# Side-chain swaps in a nanobody directed at the FtsK gamma domain

The target is the FtsK gamma domain protein from Acinetobacter.

Target sequence: MNTENINRAKKLSLISGYVSISIIQRQLLIGYNEAKQLVEILLQQNFCEQNYTREHGYKVIAHKDNT

Starting nanobody, numbered sequentially along its chain: QVQLQESGGGLVQPGGSLRLSCAASGRSISGHNMSWFRQAPGKEREFVAVAWAGSDRTFYADSVQGRFTVSRDDAKNTVYLQMNSLKPEDTAVYYCAITFLSPARGFSLYWGQGTQVTVSS

Predicted complex (target, then binder):
């Protein structure tokens, strides 16, 4: 798995507030399967809530000054 | 419809400080995540910081963590970037951006015009 794409997905999700396959796929210009794998990694890392929102995806879990 | 105008850029010595402002018009920033990006000559535009709507949550790129502070004043329709301990590597055009996110339109960013920050002796 490409560590650079994980970091890019995290940054994009912090900007939008949500982890979403469609947003990641379209903004990083990657295929569906790779975007899905990135989302699964972020879920496993507890980077976002486990509850899917139909409209926007998974809400990012973040604390002040999180790196 | 929305317009973002950055200001406060300039020439500053290494170790110095600047405060950037981003005044929005045509639309309230309330309810929208607001972010700062920068673009150095010959490089791609990169994320700097984001201030989330509806909370005090802020997030930073690793390269500026601990030195920069983003804040928002929704009543003044303005976003700020306080830049401390500036380095020559911070030299760039700084852009403010507003996030649009909706089920109908998806995700997009609208950019301001940019303000130049130059950190040099």
């Amino acid at each position: 798995m490409n560590t650079e794409n994980i970091n890019r997905a995290k940054k994009l999700s912090l900007i939008s507030g949500y982890v979403s396959i469609s947003i990641i796929q379209r903004q990083l210009l990657i295929g569906y399967n790779e975007a899905k794998q990135l989302v699964e990694i972020l879920l496993q890392q507890n980077f976002c809530e486990q509850n899917y929102t139909r409209e926007h995806g998974y809400k990012v879990i973040a604390h002040k000054d999180n790196t | 419809q929305v317009q973002l105008q950055e200001s406060g850029g300039g020439l500053v010595q290494p170790g110095g400080s600047l405060r950037l402002s981003c005044a929005a018009s045509g639309r309230s920033i309330s309810g929208h995540n607001m972010s700062w990006f920068r673009q150095a000559p010959g490089k791609e535009r990169e994320f700097v910081a984001v201030a989330w709507a509806g909370s005090d949550r802020t997030f930073y790129a690793d390269s500026v963590q601990g030195r920069f502070t983003v804040s928002r004043d929704d009543a003044k329709n303005t976003v700020y970037l306080q830049m401390n301990s500036l380095k020559p590597e911070d030299t760039a055009v700084y852009y403010c951006a507003i996030t649009f996110l909706s089920p109908a339109r998806g995700f997009s960013l609208y950019w301001g015009q940019g303000t130049q920050v130059t950190v040099s002796s």

All structures and outcomes described here are computed predictions, and none has been measured in a laboratory.

## Trial 1. Positions 50 and 101

Swapping the binder's valine 50 to serine and leucine 101 to arginine makes the modelled interaction much weaker than in the starting design. Val50, in CDR2, only grazes target Leu14 and Ile15, whereas Leu101, in CDR3, rests against target Tyr18 and His56. The variant cannot be placed reliably on the target. Both swaps replace a hydrophobic side chain with a polar or charged one, and their effects cannot be separated.

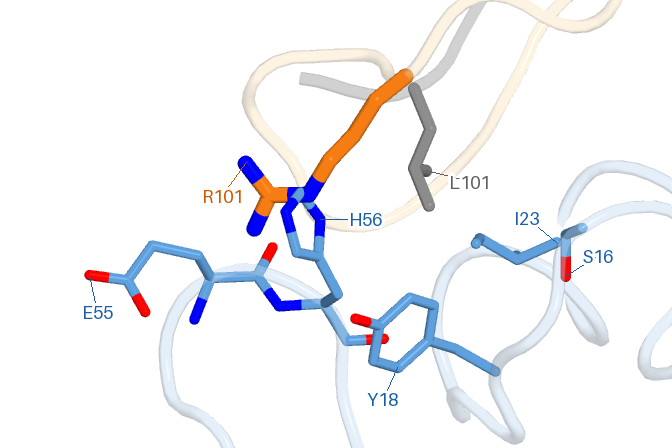
Leucine 101 to arginine, overlaid on the earlier pose, with the old side chain in gray, the new in orange and target residues including Tyr18 and His56 in blue. The close-ups each come from a single predicted structure, whose polar contacts are dashed; the discussion ignores those that don't recur across predictions.

## Trial 2. Position 101

Leucine 101 to histidine is predicted to be severely damaging. Leucine's packing against target Tyr18 and His56 gives way to an uncertain binding arrangement. This single swap shows that the starting design is sensitive at position 101, perhaps because a flat, polar ring cannot reproduce the fit of leucine.

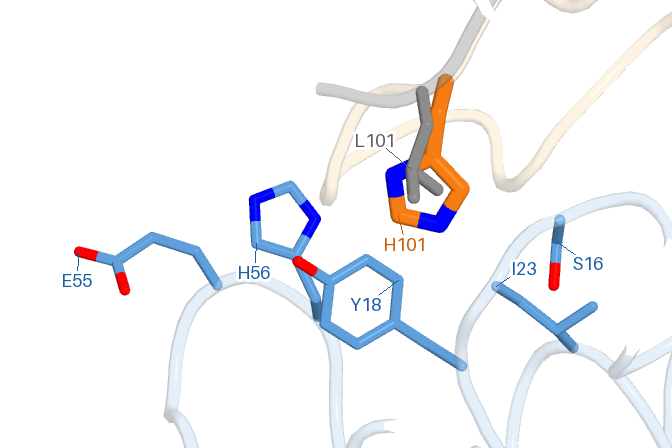
Leucine 101 to histidine, with target Tyr18, Glu55 and His56.

## Trial 3. Position 59

With phenylalanine 59 to leucine, in CDR2, the modelled interaction gets weaker. Leucine keeps the contacts with target Leu14 and Ala62 and adds His63, while binder Trp52 also reaches Ala62. The contacts therefore do not explain the decline, although an aromatic ring may cover this surface better than a smaller, branched side chain.

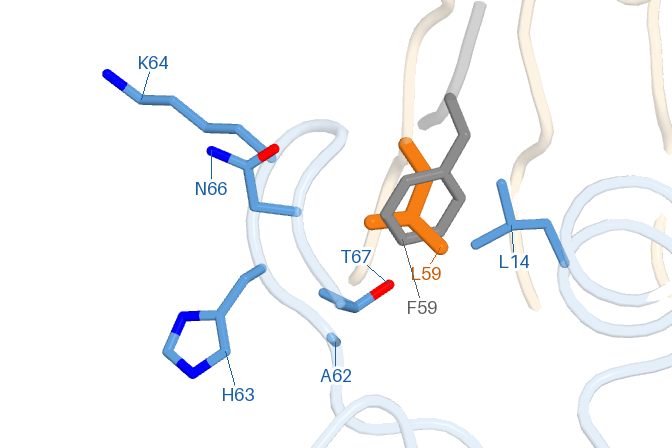
Phenylalanine 59 to leucine, with target Leu14, Ala62 and His63.

## Trial 4. Position 99

The CDR3 swap of threonine 99 to asparagine is predicted to be damaging. Either residue makes only glancing contact with target Ile15 and Ser16, but in the variant binder Leu109 no longer lies against Ile15. The cost may thus be indirect, with the more polar asparagine disturbing nearby hydrophobic packing.

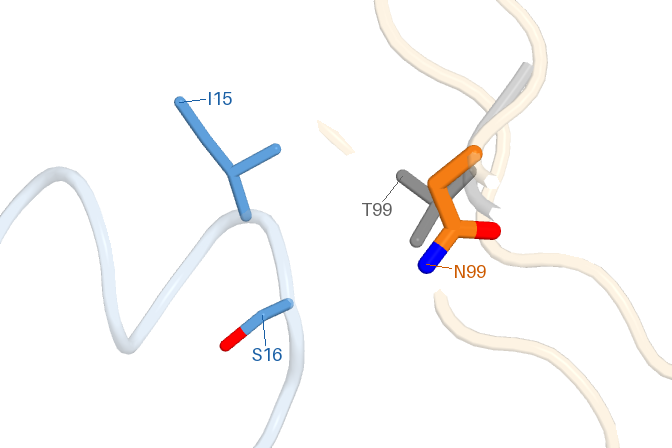
Threonine 99 to asparagine, with target Ile15 and Ser16.

## Trial 5. Position 102

Serine 102 to aspartate, also in CDR3, is predicted to be tolerated. Serine just brushes target His56, and aspartate finds no lasting partner, so the added charge appears to have little to act on. The starting design remains the running best.

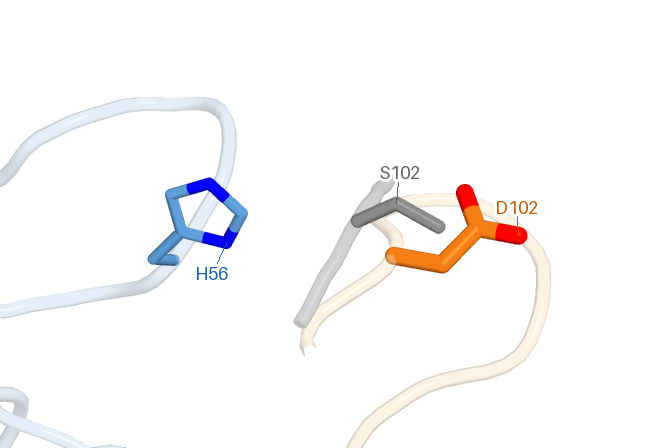
Serine 102 to aspartate, with target His56.

## Trial 6. Position 107

Changing phenylalanine 107 to threonine greatly weakens the modelled interaction. This CDR3 ring sits among target Leu12, Ile15, Ser16, Ile23 and Gln27, all in helices, and without it no dependable pose emerges. Threonine is probably too small and polar to cover this largely hydrophobic patch.

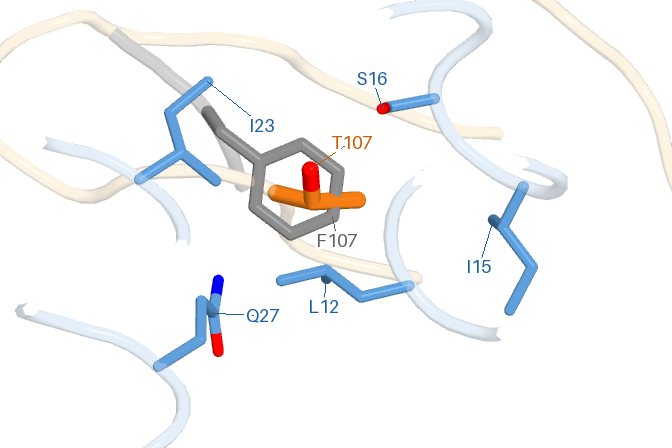
Phenylalanine 107 to threonine, with target Leu12, Ile15 and Ile23.

## Trial 7. Positions 33 and 52

Together, asparagine 33 to tryptophan and tryptophan 52 to asparagine are predicted to be highly damaging. In the running best, Asn33 of CDR1 hydrogen-bonds to the backbone of target Ile15 and Ser16. Trp52 of CDR2 bonds to the backbone of target Leu14 and lies against Gly17 and Val60. The variant has no well-defined placement, which could reflect crowding at position 33, lost packing at position 52, or both.

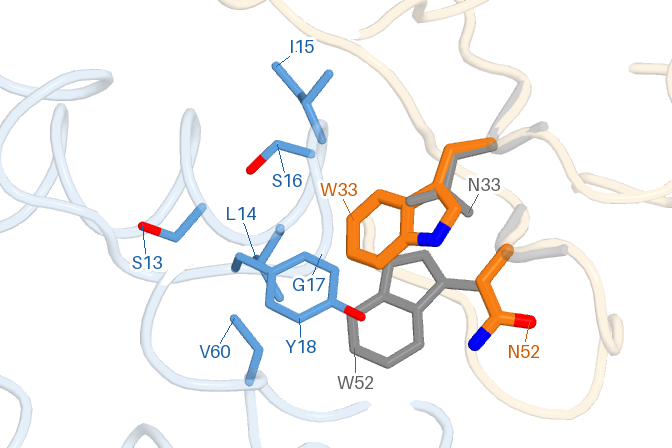
Asparagine 33 to tryptophan and tryptophan 52 to asparagine, overlaid on the earlier pose, with target Leu14 through Gly17 and Val60.

## Trial 8. Positions 59 and 101

When phenylalanine 59 to methionine accompanies leucine 101 to isoleucine, the modelled interaction becomes much weaker. Phe59 contacts target Leu14 and Ala62, and Leu101 contacts target Tyr18 and His56, but the variant is too uncertainly positioned for its contacts to be read. Both swaps preserve hydrophobicity, suggesting that shape also matters at one or both sites.

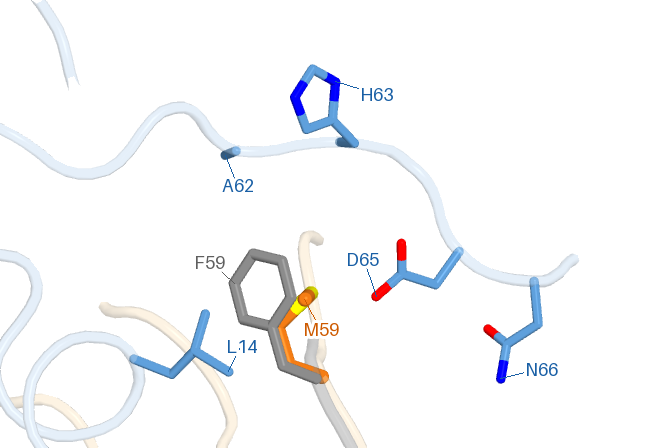
Phenylalanine 59 to methionine, with target Leu14, Ala62 and His63.

## Trial 9. Position 102

Serine 102 to asparagine is predicted to be advantageous, and the variant becomes the running best. Serine's faint touch on target His56 is not replaced by any steady contact, but the binder shifts on the target. Its framework Phe47 moves from target Ile15 to Leu14, its Trp52 gains packing against target Leu14 and Ala62, and its Leu101 leaves target Tyr18 and His56.

The benefit seems to be indirect, possibly through a change in the shape of CDR3. Since the similarly sized aspartate brings no gain, the neutral amide may be what matters.

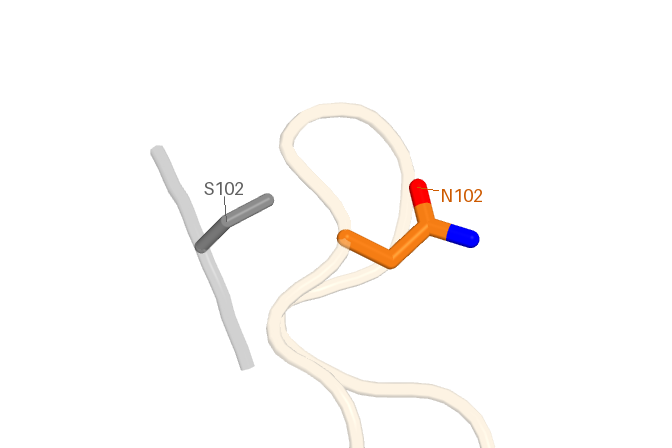
Serine 102 to asparagine, with the old binder overlaid on the new pose and no target residue near enough to draw.

## Trial 10. Positions 33 and 59

On the design carrying Asn102, asparagine 33 to isoleucine and phenylalanine 59 to lysine leave the modelled interaction far weaker. Before the swaps, Asn33 bonds to the backbone of target Ile15 and Ser16, and Phe59 meets target Leu14, Val60, Ala62 and His63. Afterwards, no reliable arrangement is found. Isoleucine's side chain cannot form hydrogen bonds, and lysine brings a charge to a mostly nonpolar surface, so either could be responsible.

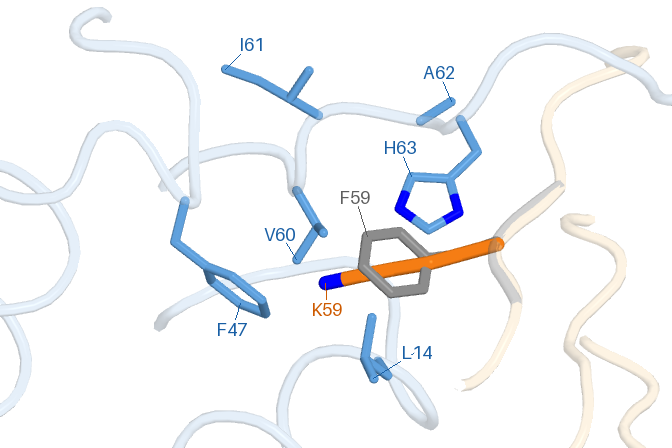
Phenylalanine 59 to lysine, overlaid on the earlier pose, with target Leu14, Val60, Ala62 and His63.

## Trial 11. Positions 33 and 59

With asparagine 33 to histidine and phenylalanine 59 to tyrosine, the modelled interaction gets stronger, and both swaps join Asn102 in the running best. His33 gives up the bond to target Ile15, but keeps the one to the Ser16 backbone and also packs against that residue. Tyr59 retains the contacts of phenylalanine and extends to the target's Phe47. Nearby, binder Asp56 gains a backbone-to-backbone hydrogen bond with target Asn66.

Each swap preserves its position's chemistry, hydrogen bonding at 33 and aromatic packing at 59, while adding a little bulk. This may explain the gain, though neither can be credited alone.

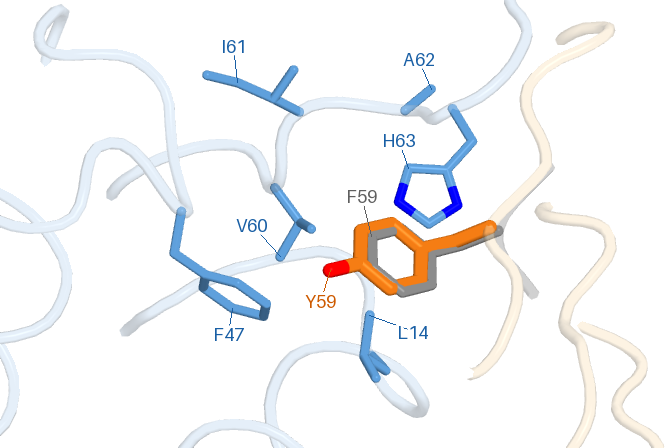
Phenylalanine 59 to tyrosine, with target Leu14, Phe47, Val60 and His63.

## Trial 12. Positions 59 and 105

Tyrosine 59 to phenylalanine, paired with arginine 105 to leucine in CDR3, is predicted to be very damaging. Position 59 loses contact with target Val60. Leu105 keeps a hydrogen bond from its backbone to target Gln27, but lacks arginine's side-chain bond and packing there. Binder Ser55 also parts from target Thr67, and binder Asp56 from target Asn66. With losses in both CDR2 and CDR3, this trial alone cannot assign the cause.

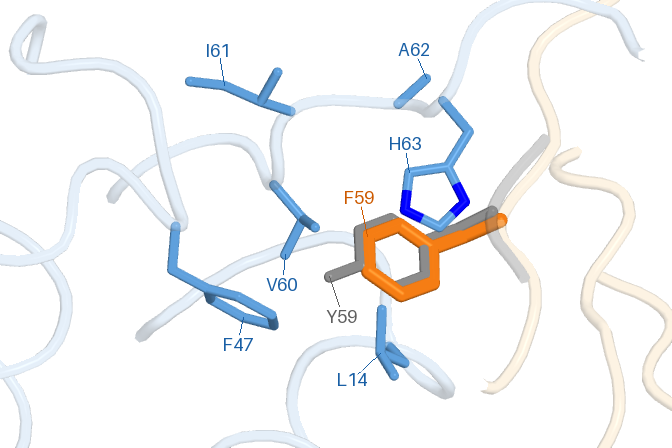
Tyrosine 59 to phenylalanine, with target Leu14, Phe47, Val60 and His63.

## Trial 13. Position 56

Aspartate 56 to glutamate leaves the modelled interaction essentially unchanged and is not carried forward. Both residues pack against target Asn66 and use their backbone to hydrogen-bond with Asn66 and Thr67. Bonds made by the main chain are plausibly indifferent to a slightly longer side chain of the same charge.

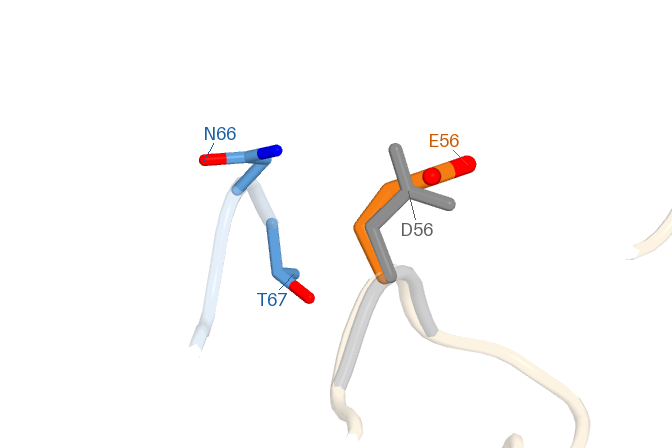
Aspartate 56 to glutamate, with target Asn66 and Thr67.

## Trial 14. Position 107

Phenylalanine 107 to leucine is predicted to be tolerated, though the running best keeps phenylalanine. Leucine still covers target Leu12, Ile15, Ser16 and Gln27, but falls short of Ile23. The backbone bonds from binder positions 105 and 107 to Gln27 disappear, while binder Thr99 gains a bond to the Ile15 backbone. Set beside the threonine result, this suggests that the patch needs hydrophobic bulk, which need not be aromatic.

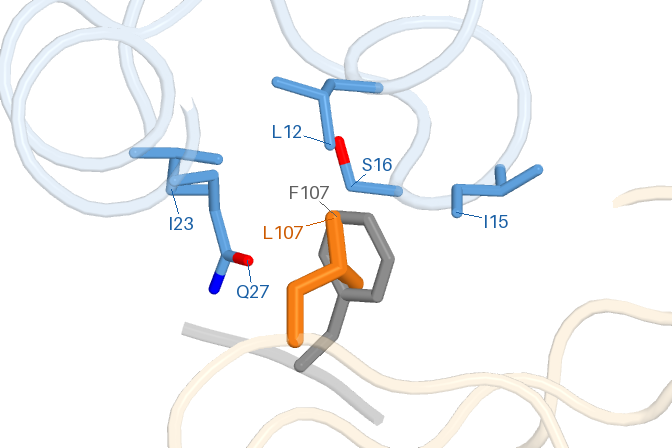
Phenylalanine 107 to leucine, with target Leu12, Ile15, Ile23 and Gln27.

## Trial 15. Position 107

After the swap of phenylalanine 107 to lysine, the modelled interaction is much weaker. The ring's seat among target Leu12, Ile15 and Ile23 is vacated, and the binder has no convincing placement. Lysine offers a long hydrocarbon stem, but burying its charged tip among these residues is probably costly.

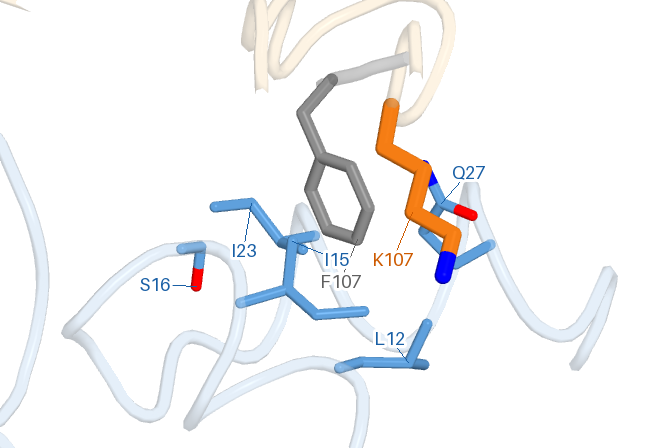
Phenylalanine 107 to lysine, overlaid on the earlier pose, with target Leu12, Ile15 and Ile23.

## Trial 16. Positions 104 and 105

Alanine 104 to tryptophan and arginine 105 to leucine together leave the modelled interaction about level, and neither is kept. Like alanine, tryptophan only skims target Arg26. Leu105 again retains just its backbone bond to target Gln27, so arginine's side-chain contacts appear dispensable. This points to the removal of Tyr59 as the likelier cause of the decline in trial 12, although compensation by Trp104 cannot be excluded.

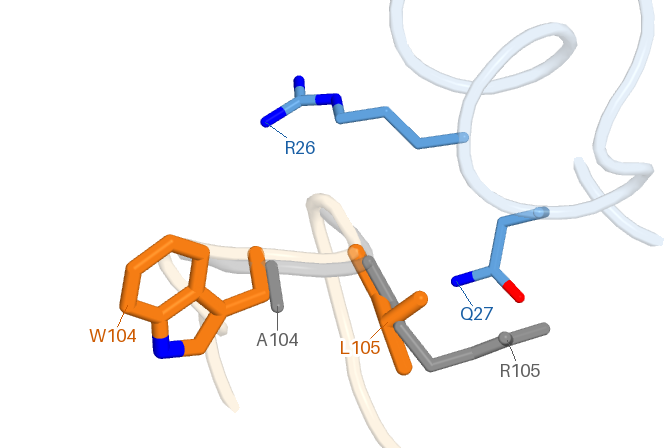
Alanine 104 to tryptophan and arginine 105 to leucine, with target Arg26 and Gln27.

## Trial 17. Position 59

Tyrosine 59 to tryptophan is predicted to be severely damaging. Tryptophan keeps all of tyrosine's partners and adds target Ile61, yet binder Ser55 loses its packing against target Thr67, and binder Asp56 its bond and packing with target Asn66. The same losses accompany the smaller phenylalanine in trial 12, so bulk alone is an unlikely explanation. Tyrosine's particular shape or hydroxyl group may help to seat the adjacent part of CDR2.

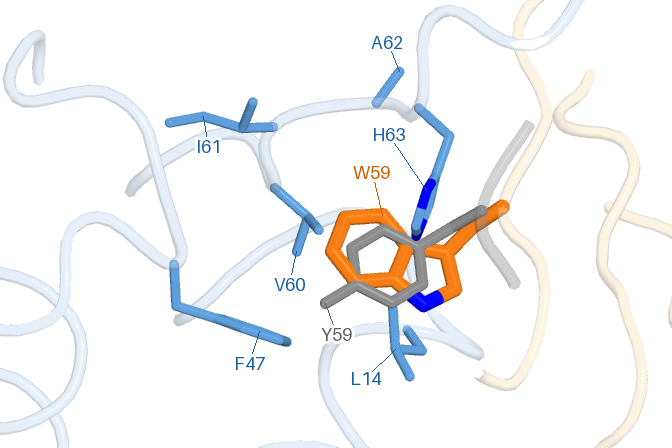
Tyrosine 59 to tryptophan, with target Leu14, Phe47, Ile61 and His63.

## Trial 18. Positions 57 and 107

Combining arginine 57 to tyrosine with phenylalanine 107 to leucine sharply weakens the modelled interaction. Arg57, in CDR2, bonds to the backbone of target Val60 and lies along Lys59, Ala62 and Asp65, despite sharing the lysine's positive charge. Phe107 covers the helical patch around target Ile15. The variant yields no trustworthy pose. Because Leu107 alone is tolerated, the swap at position 57 is the probable cause, perhaps because a rigid ring cannot match arginine's flexible reach.

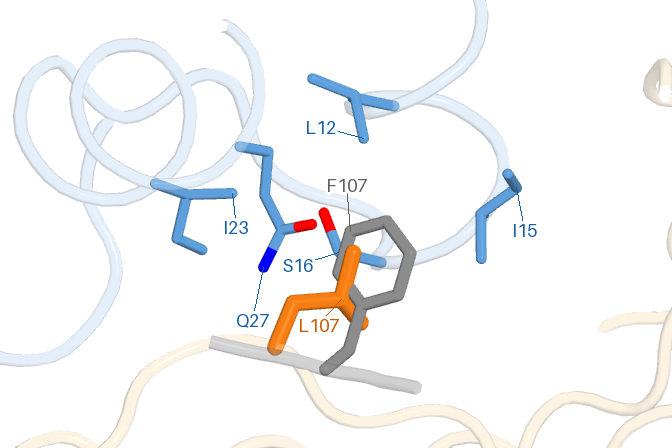
Phenylalanine 107 to leucine, with target Leu12, Ile15, Ile23 and Gln27.

## Trial 19. Position 59

Tyrosine 59 to valine is predicted to be highly damaging. Tyrosine spans target Leu14, Phe47, Val60, Ala62 and His63, whereas with valine the binder's position is unresolved. Valine is presumably too short to bridge this surface, in keeping with the earlier decline with leucine.

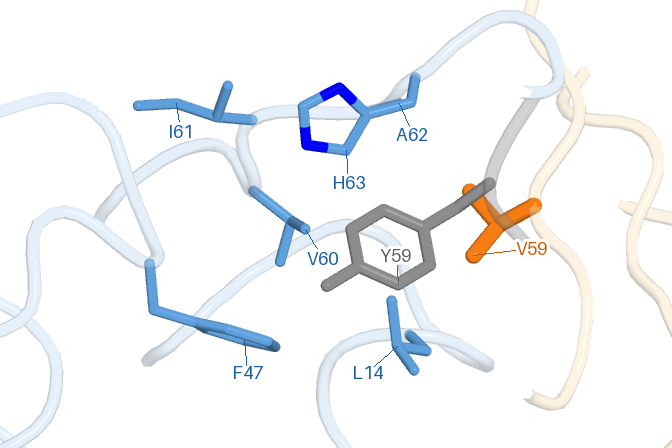
Tyrosine 59 to valine, with target Leu14, Phe47, Val60 and His63.

## The final design

The best design overall is that of trial 11, which carries asparagine 33 to histidine, phenylalanine 59 to tyrosine and serine 102 to asparagine. Its modelled interaction is far stronger than that of the starting nanobody, and its interface is predicted with confidence.

Final sequence: QVQLQESGGGLVQPGGSLRLSCAASGRSISGHHMSWFRQAPGKEREFVAVAWAGSDRTYYADSVQGRFTVSRDDAKNTVYLQMNSLKPEDTAVYYCAITFLNPARGFSLYWGQGTQVTVSS

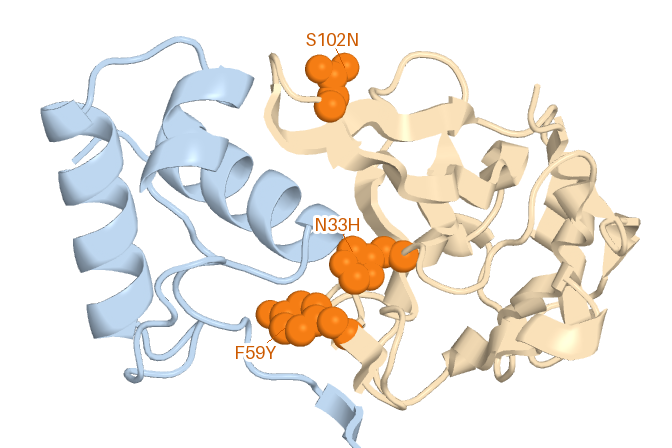
The final complex, with the target in pale blue, the binder in pale orange and the changed side chains His33, Tyr59 and Asn102 as orange spheres.

## What the target wants from a binder

The predictions favor a binder that covers two largely hydrophobic surfaces. The helical patch of target Leu12, Ile15 and Ile23 takes phenylalanine or leucine at binder position 107. The surface of target Leu14, Phe47, Val60 and Ala62 is best served by tyrosine at position 59, with binder Trp52 alongside.

Around these, the favored design hydrogen-bonds to the target's backbone through His33, Trp52 and Arg57, and pairs its own backbone at positions 56 and 58 with target His63, Lys64 and Asn66. Asparagine is preferred at binder position 102, apparently for an indirect effect on the pose, while positions 56, 104 and 105 seem to allow some variation.

The predictions argue against threonine or lysine at position 107, against aliphatic residues or tryptophan at 59 and, less directly, against replacing Trp52 or Arg57 or placing a hydrophobic residue at 33. Leu101 is also safer kept, since every variant that replaces it in the starting design fares much worse, even though its original contacts are absent from the final pose.